The target is a winged helix-turn-helix domain-containing protein from Candidatus Marinimicrobia.

Target sequence: MSKMKITQCSQVLNHMLNFGGITSMQAFKAYGITRLSARIHDLEKAGFEISHEVVVQDDGIHYTRYKLKKEYSLGDYIKNRVAKELG

Starting nanobody, numbered sequentially along the chain: EVQLQASGGGLVQAGGSLRLSCAASGRISIGYVMAWFRQAPGKEREFVTAIQLLFDNPSYTDSVKGRFTISRDNAKNTVYLEMNSLKPEDTAVYYCATRRPGAGGDYSNPSLYDYWGQGTQVTVSS

Modelled complex:
């Protein structure tokens, strides 16, 4: 994974940890990430379980909000080497 | 349920150094933030520094930048505060605290911290 993709995955993960979830608009406005779904896929490949919640707006437009499905032990995360790729 | 144990305080002369430790026990997950606050006699508790445990991204109040360093040893669930070039105005009880995930990106608000350690006294003589 490129340095840019690693940085973006860390930004996405940190956002979900600090704010409970992330959408494409939030990812773009906060971090300049244009391919949030790809970063979510990279995080899922790294072992994170992430919900894909569809939110439907009043005008029928919909978007996905991504959230971590569970808490992850800090010790287990560090031991499992997936964390080394993400920082 | 998290328990925090702060230690390492003491009496030092101005210009001296101290290292504080805050050991955490209980359930710690990747979203936790650890912080140090301090309270001088007759003053309100004030933010000193914080670090996100997963990302090693410290933040500091302006008056301690360049003098204090927060670090972490996640294998021991412990954070450290290295205090250098100490001044009499650094005299305070130092508290470590931890905040669960989901409370936003501003780590300086003490009301958002769920668990607090017992304080450790730091006294800097002139």
């Amino acid at each position: 994974m490129s340095k840019m993709k690693i940085t973006q995955c860390s930004q996405v993960l940190n956002h979900m940890l600090n704010f409970g979830g992330i959408t494409s608009m939030q990812a773009f406005k906060a971090y300049g990430i244009t391919r949030l779904s790809a970063r979510i896929h990279d995080l899922e490949k790294a072992g994170f379980e992430i919900s894909h919640e569809v939110v439907v707006q009043d005008d029928g437009i919909h978007y996905t909000r991504y959230k971590l499905k569970k808490e992850y032990s800090l010790g287990d995360y560090i031991k499992n080497r997936v964390a080394k790729e993400l920082g | 349920e998290v328990q925090l144990q702060a230690s390492g305080g003491g009496l030092v002369q101005a210009g001296g150094s101290l290292r504080l430790s805050c050991a955490a026990s209980g359930r710690i997950s990747i979203g936790y933030v650890m912080a140090w606050f301090r309270q001088a006699p007759g003053k309100e508790r004030e933010f000193v520094t914080a670090i996100q445990l997963l990302f090693d991204n410290p933040s500091y109040t302006d008056s301690v930048k360049g003098r204090f360093t927060i670090s972490r040893d996640n294998a021991k669930n412990t954070v450290y505060l290295e205090m250098n070039s100490l001044k009499p105005e650094d005299t305070a009880v130092y508290y470590c605290a931890t905040r669960r995930p989901g409370a936003g990106g501003d780590y300086s608000n003490p009301s958002l911290y769920d668990y607090w350690g017992q304080g450790t006294q730091v006294t800097v003589s002139s």

Every structure and binding outcome described here comes from computation rather than experiment.

What does G31K/R99Q do to the starting nanobody, the first parent sequence? G31 in CDR1 grazes target L17, and R99 in CDR3 grazes target N18. Predicted binding is reduced. The candidate cannot be placed reliably on the target, so contacts offer no explanation.

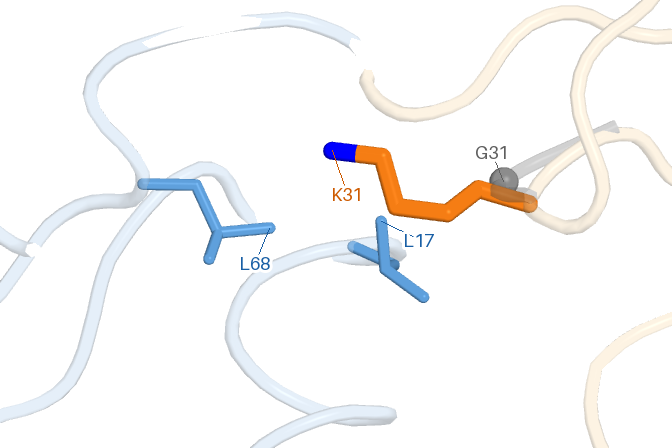
G31K overlaid on the parent pose near target L17 and L68, with the old side chain gray, the new one orange and target residues blue. Dashes in these pictures mark polar contacts in a single prediction; the discussion ignores those that don't recur across predictions.

How does R99S/G104R fare? Besides the light touch of R99, target N18 has a backbone-to-backbone hydrogen bond with binder G104. The pair is predicted to destabilize the complex, and no dependable pose emerges. Glycine may allow a close backbone approach that arginine hinders, although the two substitutions cannot be separated.

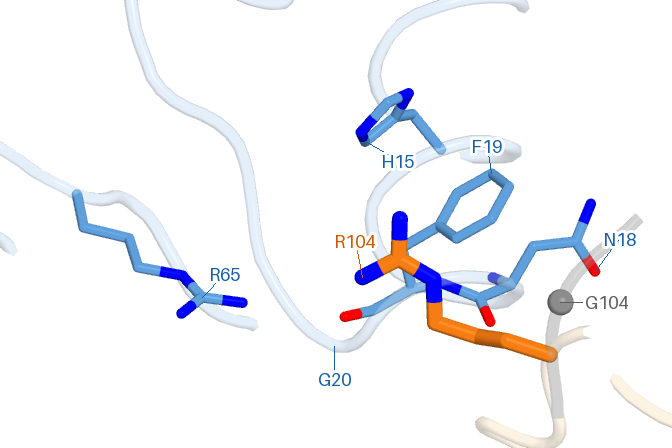
G104R overlaid on the parent pose near target N18, F19 and G20.

What about Q52D/P101Y? Q52 in CDR2 hydrogen-bonds to target N14 and N18, while P101 in CDR3 brushes target L17. The result is a predicted loss, with the binding geometry unresolved. The shorter aspartate might fail to reach both asparagines, or replacing proline might reshape the loop.

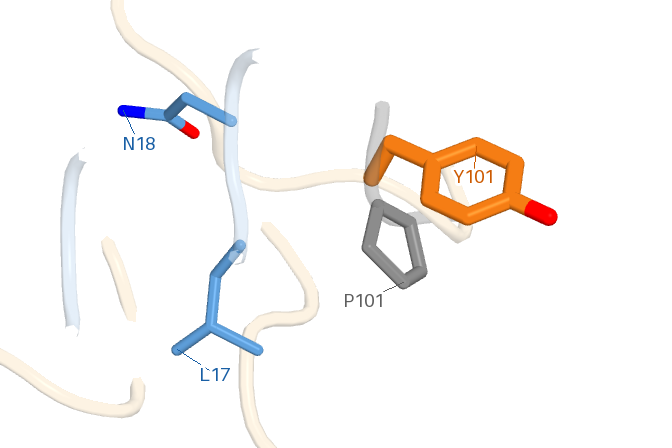
P101Y overlaid on the parent pose beside target L17 and N18.

What happens with L53W/G105I? Binder L53 rests against target L74, and G105 only skims target N18 and F19. Predicted binding is improved, and this candidate becomes the parent sequence. W53 keeps the same partner, while I105 now packs against target N18 and F19. Covering that aromatic ring with a hydrophobic side chain is a plausible benefit, though tryptophan may also contribute.

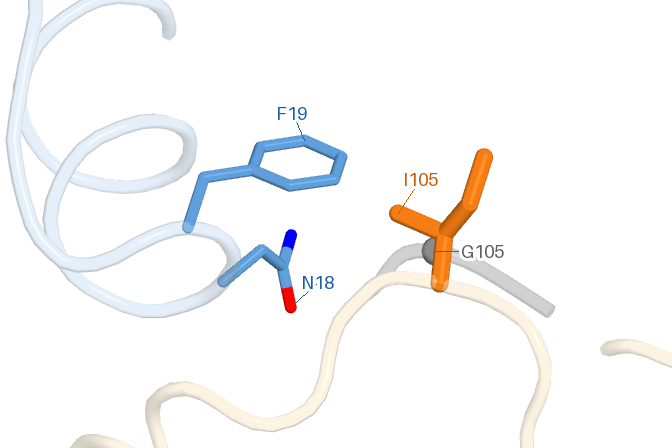
G105I beside target N18 and F19.

How do the tyrosines of W53Y/L54Y compare? Binder W53 and L54 lean on target L74 and Y77, respectively. The substitutions are predicted to destabilize the complex. Y53 still meets target L74, but Y54 trades target Y77 for glancing contacts with L74, I78, V82 and A83. Binder I28 also stops packing against target L74. Leucine may simply fit this hydrophobic patch better than a longer, polar-tipped ring.

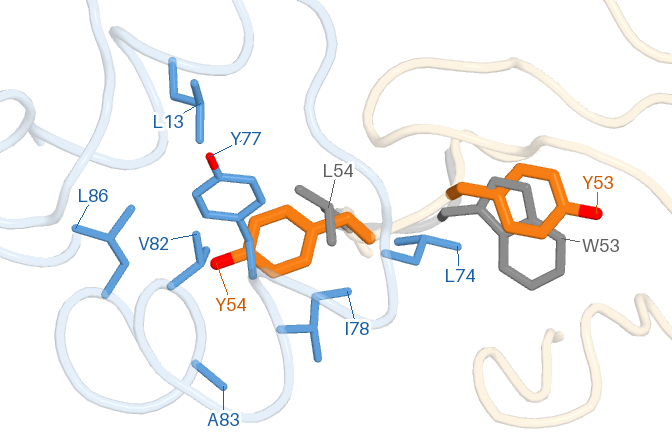
W53Y/L54Y with target residues including L74, Y77, I78 and V82.

What comes of R27Y/A103Q? Binder R27 has no lasting target contact, and A103 just reaches target N18. This is a predicted gain, and both substitutions are carried forward. Y27 lies against target S73 and Q103 forms a backbone-to-backbone hydrogen bond with target N18, although binder S29 loosens from target E71. Either new contact could account for the gain; glutamine would presumably help through loop shape, since its side chain does not make the bond.

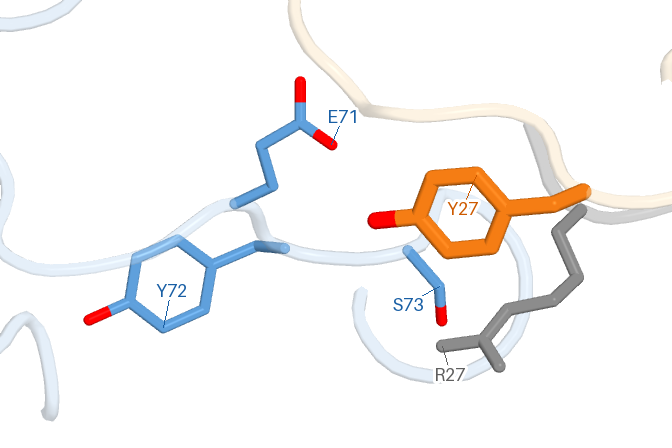
R27Y beside target E71, Y72 and S73.

Where does Y27V/F55Y lead? Binder Y27 contacts target S73, and F55 spreads across target helix residues S10, L13, N14 and L17. Predicted binding is sharply reduced. V27 finds no steady partner, and Y55 shifts to target Q11 and N14. Valine is probably too short, and the added hydroxyl may draw the ring away from the two leucines.

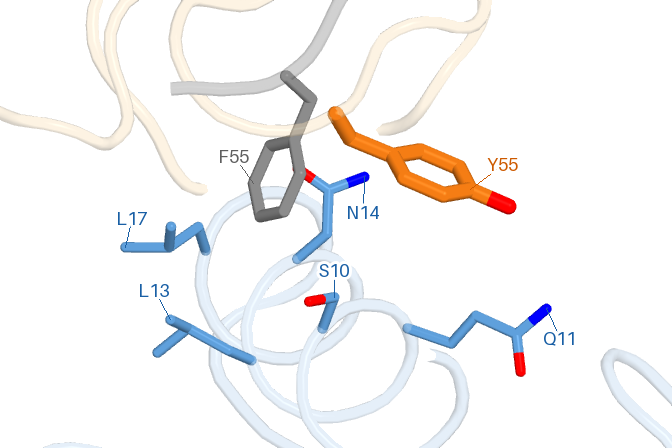
F55Y with target S10, Q11, L13, N14 and L17.

What is the effect of S29K/L54F? Binder S29 skims the target stretch from E71 to L74, while L54 sits against target Y77. A large predicted loss follows. Locally the changes look attractive: K29 packs along target E71 to S73 and forms a salt bridge with E71, and F54 meets target L74 and Y77. However, binder I28 and W53 lose their packing against target L74, and F55 leaves target S10. The disturbance to neighbors may outweigh the new contacts.

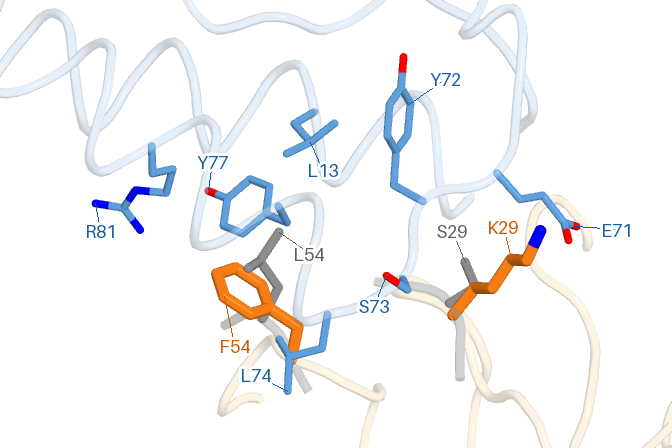
S29K/L54F with target residues including E71, Y72, L74 and Y77.

How does the complex respond to G102T/G104E? These binder glycines hydrogen-bond, backbone to backbone, with target L17 and N18, respectively. The pair is predicted to destabilize the complex greatly, and no trustworthy pose is found. Side chains here may crowd the target or disfavor the turn that aligns those bonds.

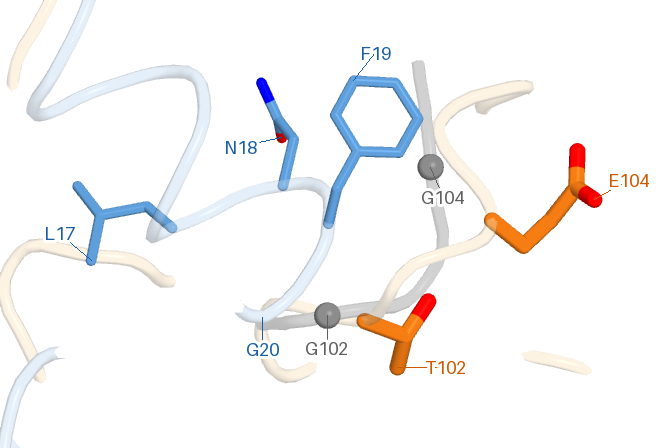
G102T/G104E overlaid on the parent pose near target L17, N18, F19 and G20.

What does F55M/Y107K change? Binder F55 covers target S10, L13, N14 and L17, whereas Y107 is in only faint contact with target N18. Predicted binding is reduced. M55 retains just target N14, and K107 has no consistent partner. Binder L54 picks up target L13 and N14, but I105 slips off target N18. A flexible methionine seems to cover the helix less well than a flat phenyl ring.

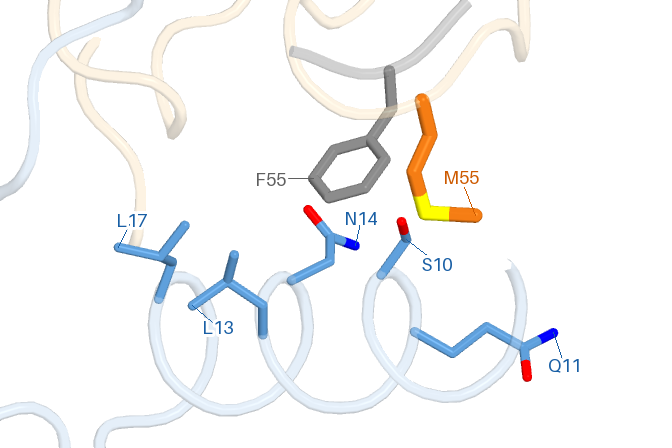
F55M with target S10, Q11, L13, N14 and L17.

And S29W/I30S? Binder S29 lightly borders target E71 to L74, while I30 nestles among target L17, Y72, L74 and Y77 and shares a backbone hydrogen bond with Y72. The predicted loss is large. W29 rests on target E71. S30 keeps the backbone bond, adds another hydrogen bond to the backbone of target Y72 and still meets both tyrosines, but gives up both leucines. The extra bond apparently cannot replace hydrophobic filling.

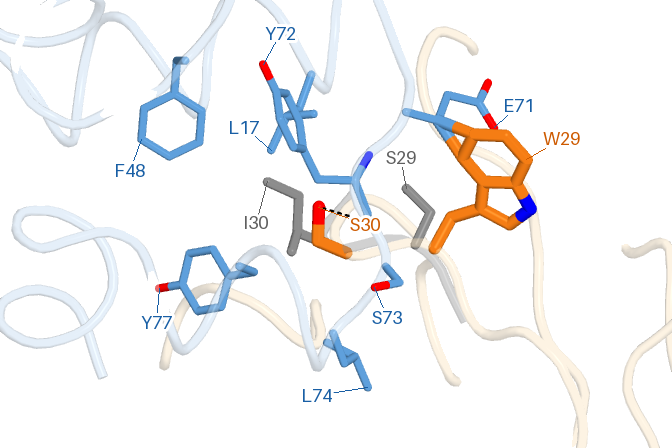
S29W/I30S with target residues including L17, E71, Y72, L74 and Y77.

What if the pairing is S29W/R99T? Both original residues make only marginal contact, S29 with target E71 to L74 and R99 with target N18. Predicted binding is again much reduced. W29 presses against target L17 and E71, and T99 has no stable contact. Binder I30, P101 and Q103 gain packing with target S73, N18 and F19, respectively, yet G102 and G104 lose their backbone bonds and I105 leaves target N18. The bulky tryptophan or the loss of arginine may displace CDR3.

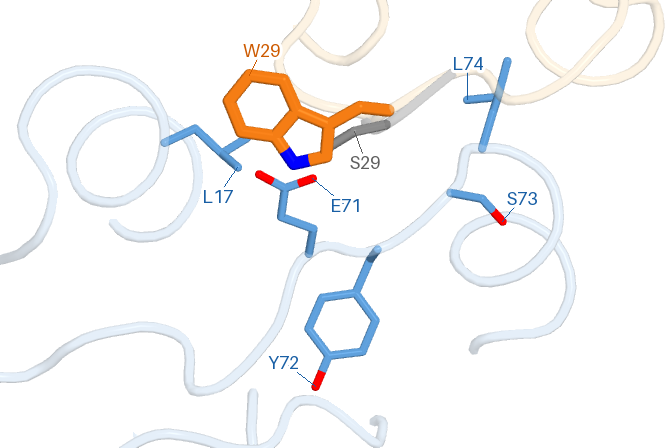
S29W beside target L17 and E71 to L74.

How does I105S/Y107H turn out? Binder I105 lies against target N18 and F19, and Y107 grazes target N18. It gives a predicted loss. S105 packs only with target F19, while H107 stays as peripheral as the tyrosine it replaces. This fits a benefit from nonpolar bulk at binder position 105, without isolating it.

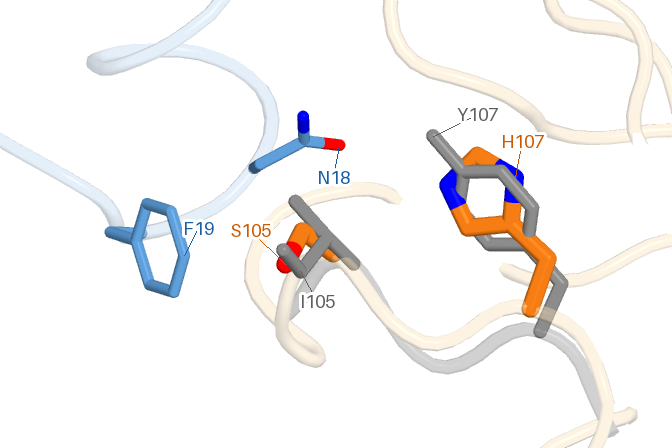
I105S/Y107H beside target N18 and F19.

What follows from S29N/G104K? Binder S29 brushes target E71 to L74, and G104 bonds to the backbone of target N18. The candidate is predicted to destabilize the complex severely, and its placement is uncertain. Arginine, glutamate and lysine at binder position 104 all accompany unresolved poses, suggesting a need for glycine's size or flexibility, though each comes with a second substitution.

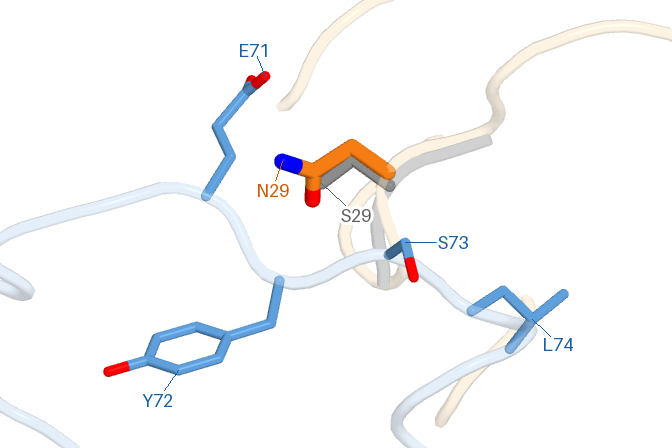
S29N overlaid on the parent pose near target E71, Y72, S73 and L74.

What does I30E/L54I bring? Binder I30 fills the space among target L17, Y72, L74 and Y77, bonding to the Y72 backbone, and binder L54 adjoins target Y77. Predicted binding is greatly reduced, with no reliable pose to inspect. Placing a negative charge in that hydrophobic cluster is the likelier cause.

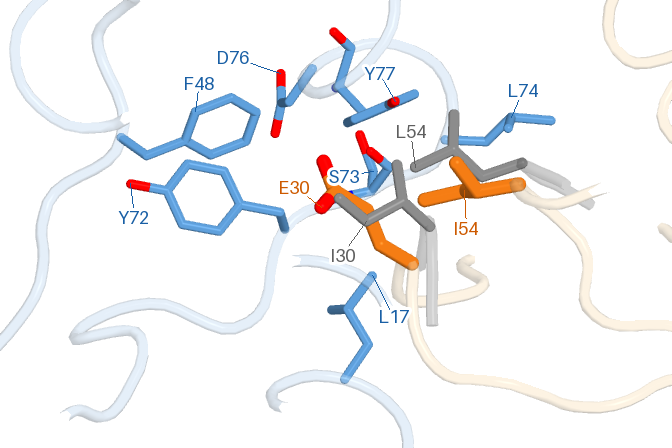
I30E/L54I with target residues including L17, Y72, L74 and Y77.

How does Y32R/M34F perform? In CDR1, Y32 scarcely reaches target E71, and M34 has no persistent target contact. The pair is predicted to stabilize the complex and joins the parent sequence. Neither new residue steadily touches the target, so direct contacts do not explain the gain. Binder Y27 adds a hydrogen bond to the backbone of target S73, and S29 and I30 gain packing with target E71 and S73, respectively. Meanwhile, target L74 loses its packing with binder I28 and W53 and its backbone bond to I28. CDR1 may have settled differently.

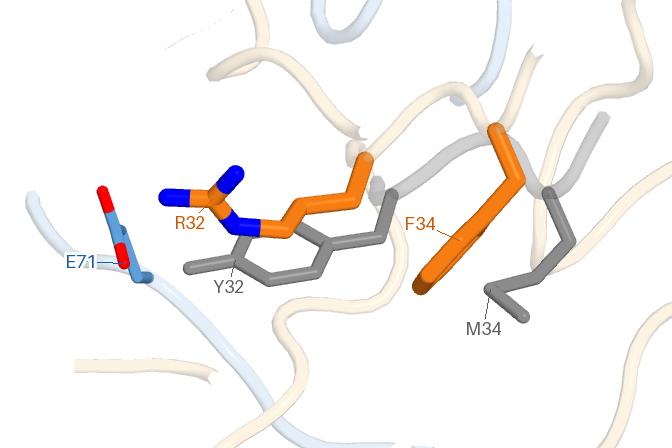
Y32R/M34F shown with target E71.

What results from G102L/I105V? Binder G102 hydrogen-bonds to the backbone of target L17, and I105 covers target N18 and F19. There is a large predicted loss, and the candidate has no well-defined pose. As with threonine earlier, a side chain at binder position 102 may obstruct the close backbone approach, though the smaller valine could also matter.

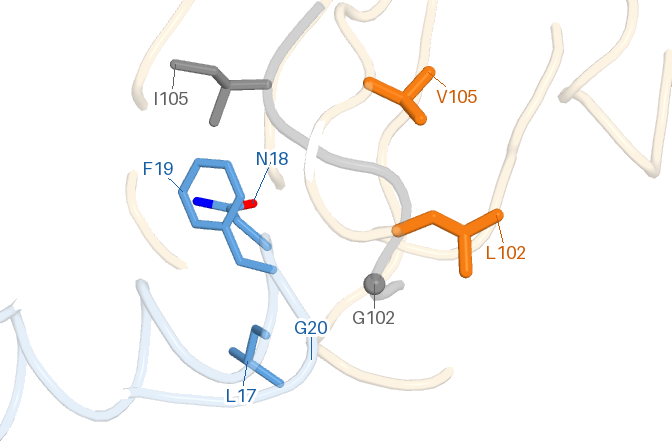
G102L/I105V overlaid on the parent pose near target L17, N18, F19 and G20.

How does Y27W/L54I compare? Binder Y27 lies against target S73 and hydrogen-bonds to its backbone, while L54 contacts target Y77. Predicted binding is essentially unchanged, so the parent sequence stays. W27 lacks the hydrogen bond but spans target E71 to S73, I54 keeps target Y77, and binder I30 loses target L74. These changes may offset one another. The apparent tolerance of L54I also points to I30E as the main problem in their earlier pairing.

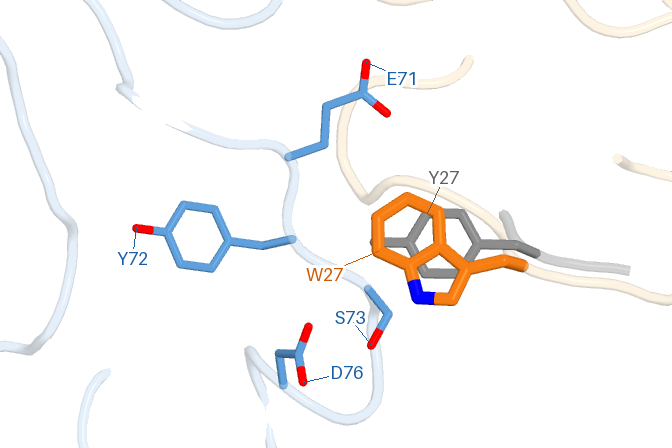
Y27W beside target E71, Y72, S73 and D76.

Which design comes out best overall? It carries R27Y/Y32R/M34F/L53W/A103Q/G105I. Its predicted binding is greatly improved over the start, with moderate confidence in the modelled interface.

Final sequence: EVQLQASGGGLVQAGGSLRLSCAASGYISIGRVFAWFRQAPGKEREFVTAIQWLFDNPSYTDSVKGRFTISRDNAKNTVYLEMNSLKPEDTAVYYCATRRPGQGIDYSNPSLYDYWGQGTQVTVSS

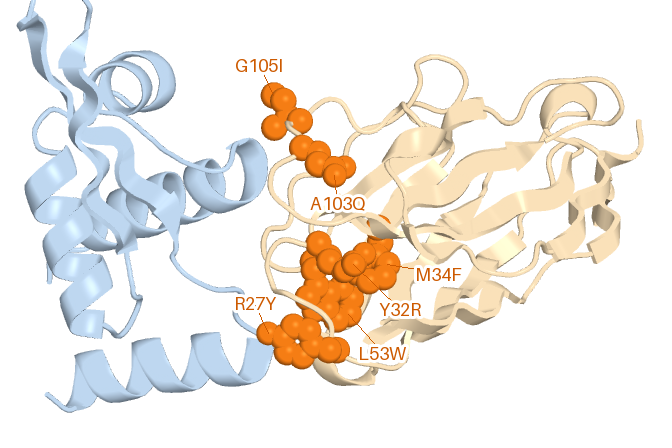
The whole final complex, with the target pale blue, the binder pale orange and side chains that differ from the start as orange spheres.

What does this target want from a binder? The predictions favor a hydrophobic side chain like binder I30 among target L17, Y72, L74 and Y77, supported by an aromatic residue at binder position 27 against target S73. In CDR2, they favor Q52 bridging target N14 and N18, leucine or isoleucine at 54 against target Y77, and phenylalanine at 55 on the helix near target N14. In CDR3, they favor backbone hydrogen bonds from positions 102 to 104 to target L17 and N18, with glycine at both ends, and isoleucine at 105 over target N18 and F19.

Because substitutions come in pairs, these preferences are inferences. The predictions argue against polar or charged residues at binder position 30, larger residues at 29, aromatic rings at 54, and replacing G102 or G104. They also disfavor candidates that gain local contacts while losing the CDR3 backbone bonds.